The target was a ParB/Sulfiredoxin domain-containing protein from Burkholderiaceae, possibly a single domain of it: MYFYMKFAAGNETFGDEWYRFEAMEDLPPCLKHDYPTRDIEFRVPPICRDFQLVTIDLQSALDTMPPSERLHLNPARWSRVRRDLSEGWCYTPYMGVEQGKATLTDGRHRIVAMMKFLQLEHATFSVPPKHVETVRAQLKTR

The starting design was an 80-residue minibinder: MEIEVNFEAVKEMDEVFEIVKEYAKEIIKLGIDKIILYIPYPSDESAEYRMDLFLDGYDFDIKLILKKDKIIVIIKPVKN

The two are predicted to dock like this:
């Protein structure tokens, strides 16, 4: 399976193409990575240093995206996230607000991979301070 | 087609992201291949970060390069 190998192989050179999957079970298994712990370290990206950290339910976060785009994934990005998770860490995803609605700004691959490979229910997100109240009101947070 | 844009100084990272979103929308509207933003910003570190911005039904490949006193942002649309 051609695209299946792109996602499974962990080769970041498989380019700029994006693929849509219908469901989590359609995603290829990790063939080259071991996930020794579900208790991963969340690291804050440099560009989110001044943001506030909020624990958000992963499905709630993913549901901010249109259904057709939730599993619209790139093999190279997928491979990088799987590698980071196999090393026991992940950059916090970025949850923003657009037109008054909580909206996943960055982190789709991270969220999907955490759900698929670690069976996590929630994770630490970076949220602009001005949007924390809206995010807590609209999403399942802890 | 590539466009470079220089900005007046920006104090907050939230303002940087609003600029990024505004220009991402321009890429789609005008059919531009790449935009490079040069934003003066009081950064005291050197770092790179790549993000997958999803906005208005489109994906964008964004690279942010933090340098002393500026951020360079490279915005490219993702081909679907």
């Amino acid at each position: 399976m051609y695209f299946y190998m792109k996602f499974a192989a962990g080769n970041e050179t498989f380019g700029d193409e994006w693929y849509r999957f219908e469901a989590m079970e359609d995603l290829p298994p990790c063939l080259k990575h071991d996930y020794p712990t579900r208790d991963i370290e969340f690291r804050v990206p440099p560009i989110c240093r001044d943001f506030q950290l909020v624990t958000i339910d992963l499905q709630s976060a993913l549901d901010t995206m249109p259904p057709s785009e939730r599993l619209h994934l790139n093999p190279a990005r997928w491979s990088r996230v799987r590698r980071d998770l196999s090393e026991g860490w992940c950059y916090t995803p970025y949850m923003g607000v657009e037109q008054g609605k909580a909206t996943l700004t960055d982190g789709r691959h991270r969220i999907v991979a955490m759900m698929k490979f670690l069976q996590l229910e929630h994770a630490t997100f970076s949220v602009p301070p001005k949007h924390v109240e809206t995010v807590r009101a609209q999403l399942k947070t802890r | 087609m590539e466009i470079e844009v220089n900005f007046e100084a920006v104090k907050e990272m939230d303002e940087v992201f609003e600029i990024v979103k505004e220009y991402a929308k321009e890429i789609i509207k005008l059919g531009i291949d790449k935009i490079i933003l040069y934003i003066p910003y009081p950064s005291d570190e050197s770092a790179e970060y790549r993000m997958d911005l999803f906005l208005d039904g489109y994906d964008f490949d964004i690279k942010l390069i933090l340098k002393k006193d500026k951020i360079i942002v490279i915005i490219k649309p993702v081909k679907n």

The binder met the target through helix 1 and strands 3 and 4. At one end of the site, binder M13, F17, Y49 and L64 gathered around target I47. Further along, binder F54 lay against target M65, P66 and E69, while binder D52, D59 and D61 faced a basic patch formed by target R77 and R108. All structures and binding effects described here came from computation, not experiment.

Trial 1 introduced D14E/F17I/D33T, and predicted binding improved over the starting design. In helix 1, binder D14 had only grazed the target, whereas the longer glutamate reached target P128 and formed a salt bridge with K130. Binder I17 kept the contact with target Y94 but gave up I47 and F51, and loop position 33 made no lasting contact either way. The glutamate's reach was a plausible cause, though no mutation was isolated. This design became the incumbent, the best so far and the base for further mutations.

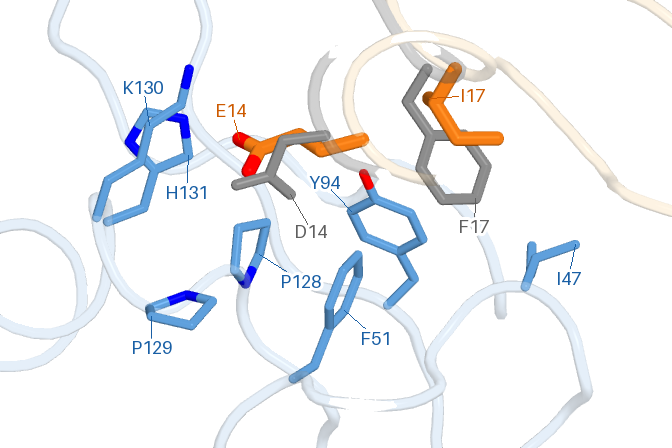
Binder D14E/F17I is shown near target F51, Y94, P128 and K130, with old side chains gray, new ones orange and target residues blue. Throughout, dashed lines are the polar contacts of just the one model drawn; the text goes by what most predictions agree on, which may be fewer bonds.

In trial 2, M13W/Y49G/F54R made predicted binding far weaker. The variant could not be placed reliably, so only the old contacts offered clues. Glycine removed the binder Y49 ring from target P45, P46, I47 and Y91, tryptophan added bulk beside target I47, and arginine put a charge by target M65 and P66. Any of these could have contributed.

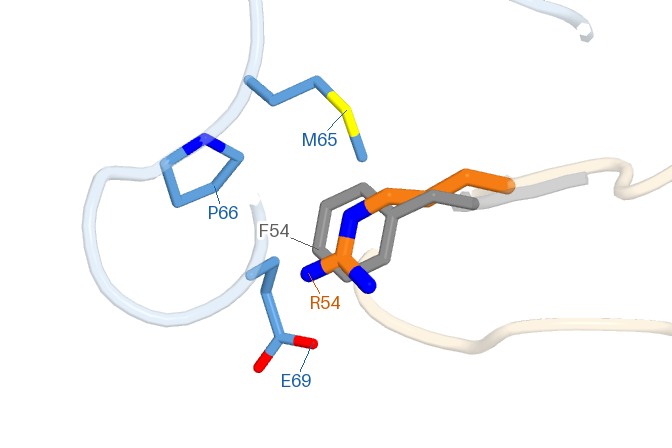
Binder F54R is shown with target M65, P66 and E69.

Trial 3 combined F54R/L64F/N80Q and left predicted binding essentially unchanged. On strand 3, binder R54 lost the packing against target M65 and P66 but formed a salt bridge with E69, close to the like charge of target R108. Binder F64 stayed on target I47, and terminal Q80 lost the asparagine's hydrogen bond to target R20. Gains and losses may have cancelled, and the incumbent stayed.

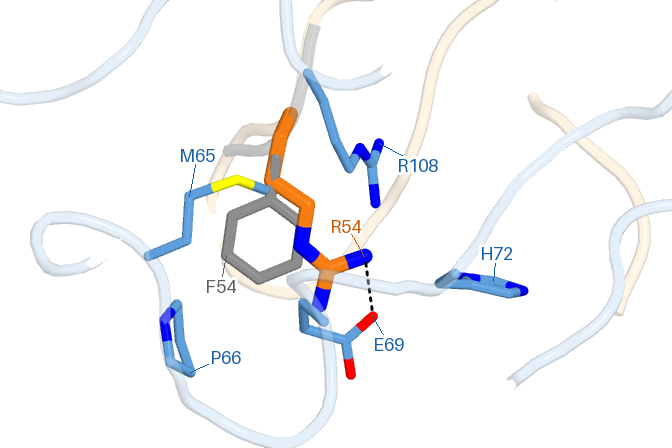
Binder F54R is shown among target M65, P66, E69 and R108.

Y49F, alone in trial 4, reduced predicted binding. The ring on binder strand 3 still rested against target P45, P46, I47 and Y91, but without its hydroxyl it no longer hydrogen bonded to target D106 and R110. This suggested that the site rewarded tyrosine's polar tip as well as its ring.

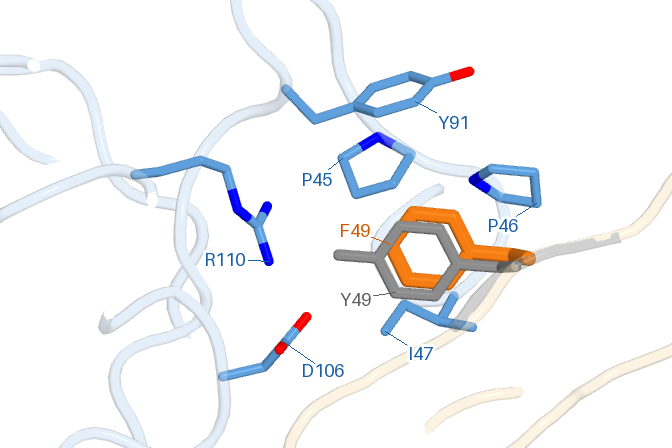
Binder Y49F is shown with target P45, P46, I47, Y91, D106 and R110.

With D61Y in trial 5, predicted binding was about the same, and the mutation was not kept. The aspartate on binder strand 4 had formed a salt bridge with target R77, which the tyrosine only brushed. Binder D52 paired with that arginine instead, perhaps making up for the loss.

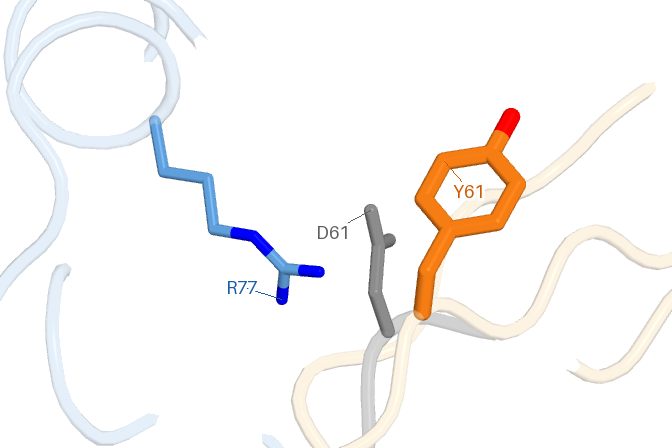
Binder D61Y is shown beside target R77.

Trial 6 tested K21P/Y49E/D59G, and predicted binding was greatly reduced. Binder K21 and D59 lost their salt bridges to target E98 and R108, respectively, and binder E49 retained only target I47 from the tyrosine's partners. The binder also shifted on the target. Proline can disrupt a helix and glycine can loosen a strand, so strain on the fold may have compounded the lost contacts.

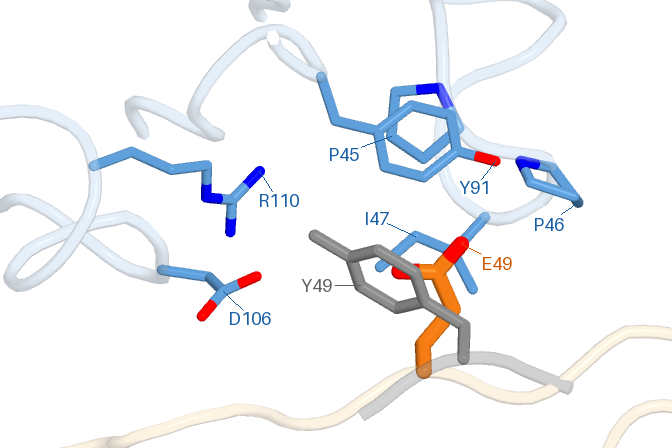
Binder Y49E is shown with target I47, Y91, D106 and R110.

The single mutation F54K in trial 7 gave much weaker predicted binding. Like the earlier arginine, binder K54 paired with target E69, sat near target R108 and left M65 and P66. The salt bridge apparently could not replace the ring's nonpolar packing. Trial 3 may have fared better because of its accompanying mutations, or because arginine was better tolerated.

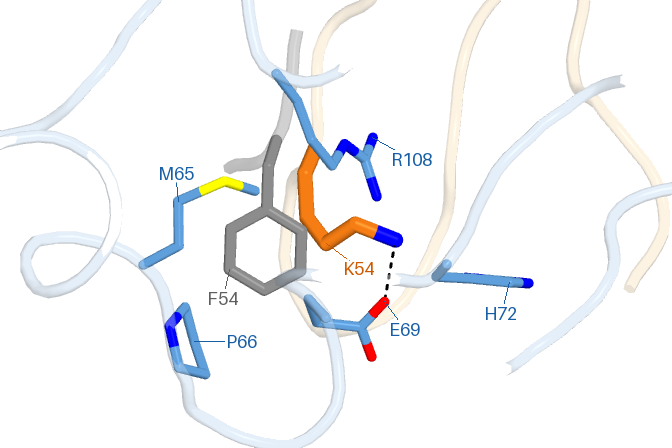
Binder F54K is shown among target M65, P66, E69 and R108.

Trial 8 made D59F on strand 4, and predicted binding was weaker. The new ring packed against target M65, E69, H72 and R108, but the aspartate's hydrogen bond to H72 and salt bridge with R108 disappeared. Those polar interactions seemed to be worth more than the added packing, even with the acidic target E69 nearby.

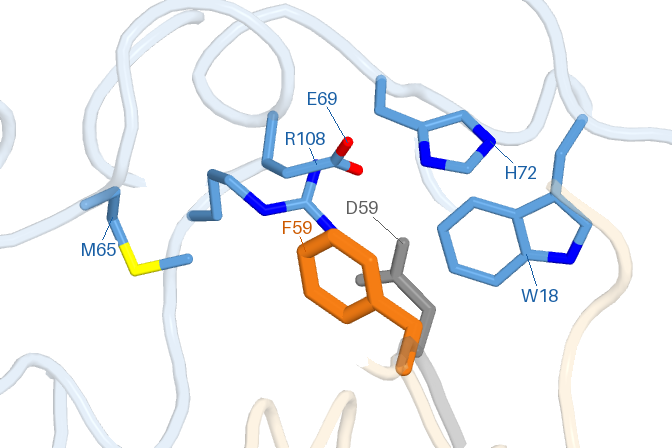
Binder D59F is shown with target M65, E69, H72 and R108.

I17F/R50I/F54R, in trial 9, sharply reduced predicted binding. In the incumbent, binder I17 had touched target Y94, binder R50 had sat near target R77 and R80, and binder F54 had covered target M65 and P66. Losing that ring was a reasonable suspect, but no dependable model of the complex emerged to show what happened.

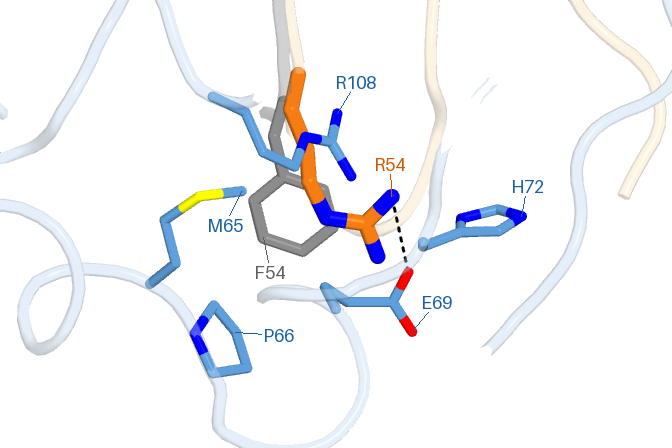
Binder F54R is shown near target M65, P66, E69 and H72.

Trial 10 brought in D44T/F54P/D61A, with far weaker predicted binding. Binder P54 touched only target M65, binder A61 lost the salt bridge to target R77, and binder T44 lost a glancing loop contact with target R49. Proline lacks both an aromatic ring and a backbone NH, so it probably suited strand 3 poorly, although its share of the loss was not separable.

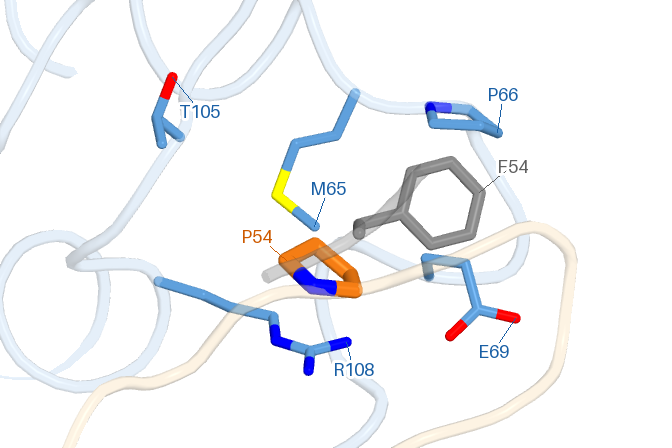
Binder F54P is shown with target M65, P66, E69 and T105.

After D52Y/L53R/N80A in trial 11, predicted binding was again much reduced. Binder D52 had made a salt bridge with target R108 and hydrogen bonds to H109 and, through backbone, D106. Binder L53 had skimmed target T105, and binder N80 had hydrogen bonded to target R20. The variant's placement was uncertain, so crowding or repulsion along strand 3 remained a conjecture.

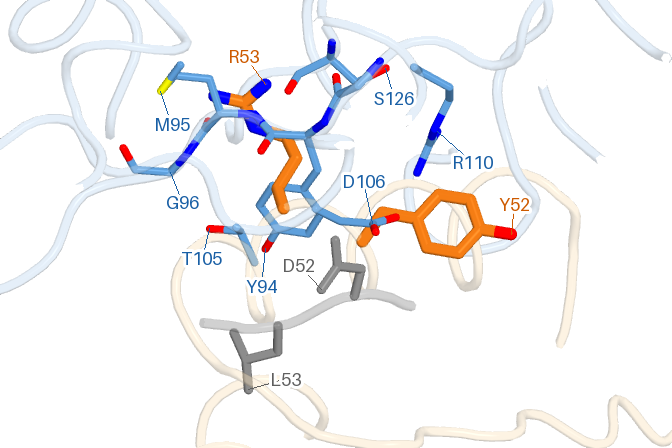
Binder D52Y/L53R is shown laid onto the earlier design's pose, near target Y94, T105, D106 and R110.

Trial 12 tested L64F by itself, and predicted binding was stronger. Both side chains on strand 4 contacted target I47, and binder M51 now also packed against target Y94. The larger ring may have filled this hydrophobic region more snugly. The result supported the idea that L64F had offset a cost in trial 3, and the mutation joined the incumbent.

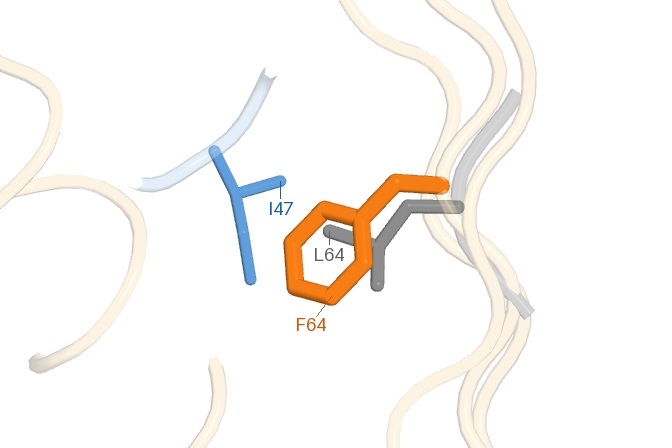
Binder L64F is shown beside target I47.

In trial 13, D52Y/F54I/V78I left predicted binding far weaker than the new incumbent's. Binder Y52 lay against target W18 and R77 but lacked the aspartate's salt bridge and hydrogen bonds. Binder I54 kept target M65 and E69 and touched R108 but lost P66, while binder I78 stayed on target W18. The lost charge and the lost ring were both plausible causes.

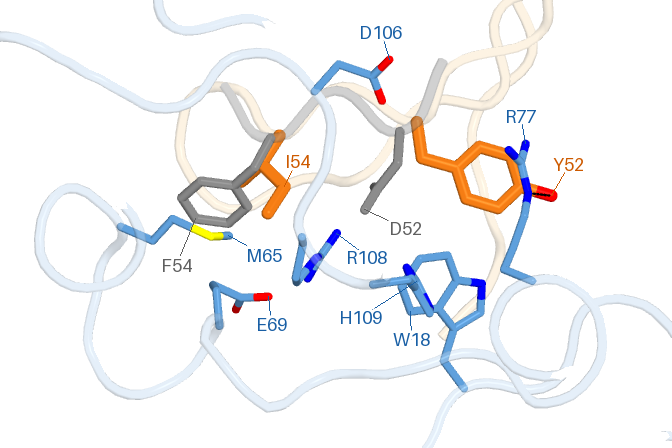
Binder D52Y/F54I is shown with target W18, M65, E69, R77 and R108.

Trial 14 joined R50I/F54R/D61E, and predicted binding was greatly reduced. Binder I50 removed a like-charge pairing with target R80, but binder R54 again traded target M65 and P66 for a salt bridge with E69. The binder changed its seating, and its E61 met target F14 instead of R77. Binder F64 was present, so it evidently could not rescue this combination.

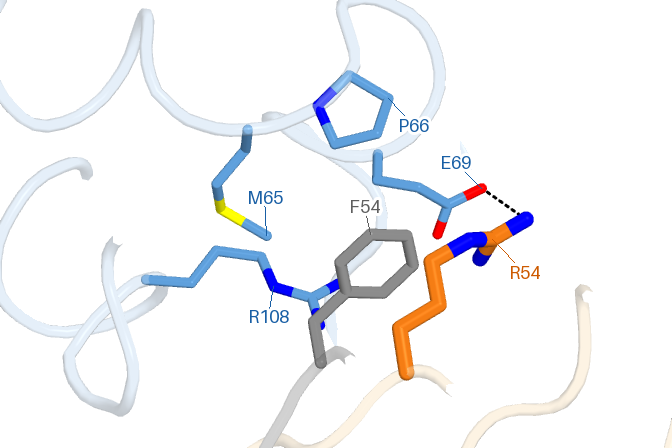
Binder F54R is shown against target M65, P66, E69 and R108.

E14D/A47Y/F54H followed in trial 15 and made predicted binding much weaker. Binder D14 formed a salt bridge with target K130 but lost packing on it and on P128. Binder Y47 added a hydrogen bond to target Y91, while binder Y49 lost target P46. The smaller, more polar binder H54 no longer reached target P66. Lost packing may have outweighed the new polar contacts.

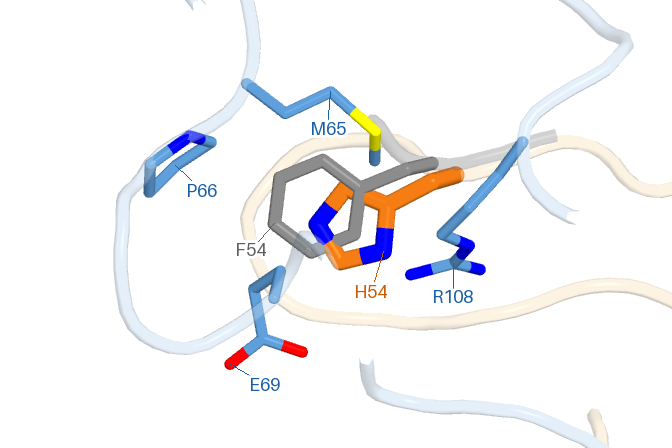
Binder F54H is shown with target M65, P66, E69 and R108.

Trial 16 applied D44G/E45Q/R50K, and predicted binding improved. The binder loop gave up its salt bridges from D44 and E45 to target R49, while binder S43 gained a backbone hydrogen bond to that residue. Binder K50 remained near the like charge of target R80, and binder D52 exchanged its salt bridge with target R108 for one with R77. Glycine may have let the loop settle differently, but the contacts did not clearly explain the gain. All three mutations were kept.

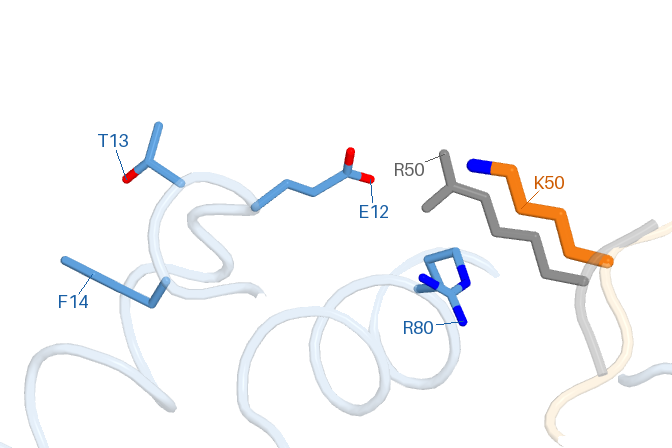
Binder R50K is shown with target E12, T13, F14 and R80.

The design from trial 16 was the best overall. It carried D14E/F17I/D33T/D44G/E45Q/R50K/L64F, its interface was modelled with confidence, and its predicted binding was far stronger than the starting design's: MEIEVNFEAVKEMEEVIEIVKEYAKEIIKLGITKIILYIPYPSGQSAEYKMDLFLDGYDFDIKFILKKDKIIVIIKPVKN

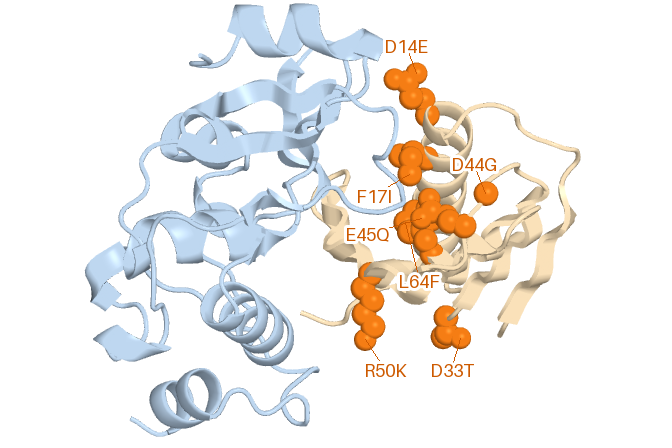
The whole final complex is shown with the target pale blue, the binder pale orange and the side chains that differ from the start as orange spheres.

The predictions favored a binder anchored through strand 3, with tyrosine at position 49 and phenylalanine at 54. Binder Y49 combined packing around target I47 with hydrogen bonds to D106 and R110, and even removing its hydroxyl was costly. Binder F54 covered target M65 and P66. Every variant that replaced it had far weaker predicted binding except the one that introduced L64F at the same time, though only lysine was tested alone.

On strand 4, the predictions preferred aspartate to phenylalanine at binder position 59, facing target R108, and phenylalanine to leucine at 64, against target I47. Binder position 61 tolerated tyrosine. Support for binder D52 by the basic patch, E14 and I17 in helix 1, and G44, Q45 and K50 came only from combined mutations and was less certain. The changes to avoid were those that traded the aromatic anchors for charged side chains or the acid at 59 for nonpolar bulk and, more tentatively, those that put proline into the contacting helix or strand.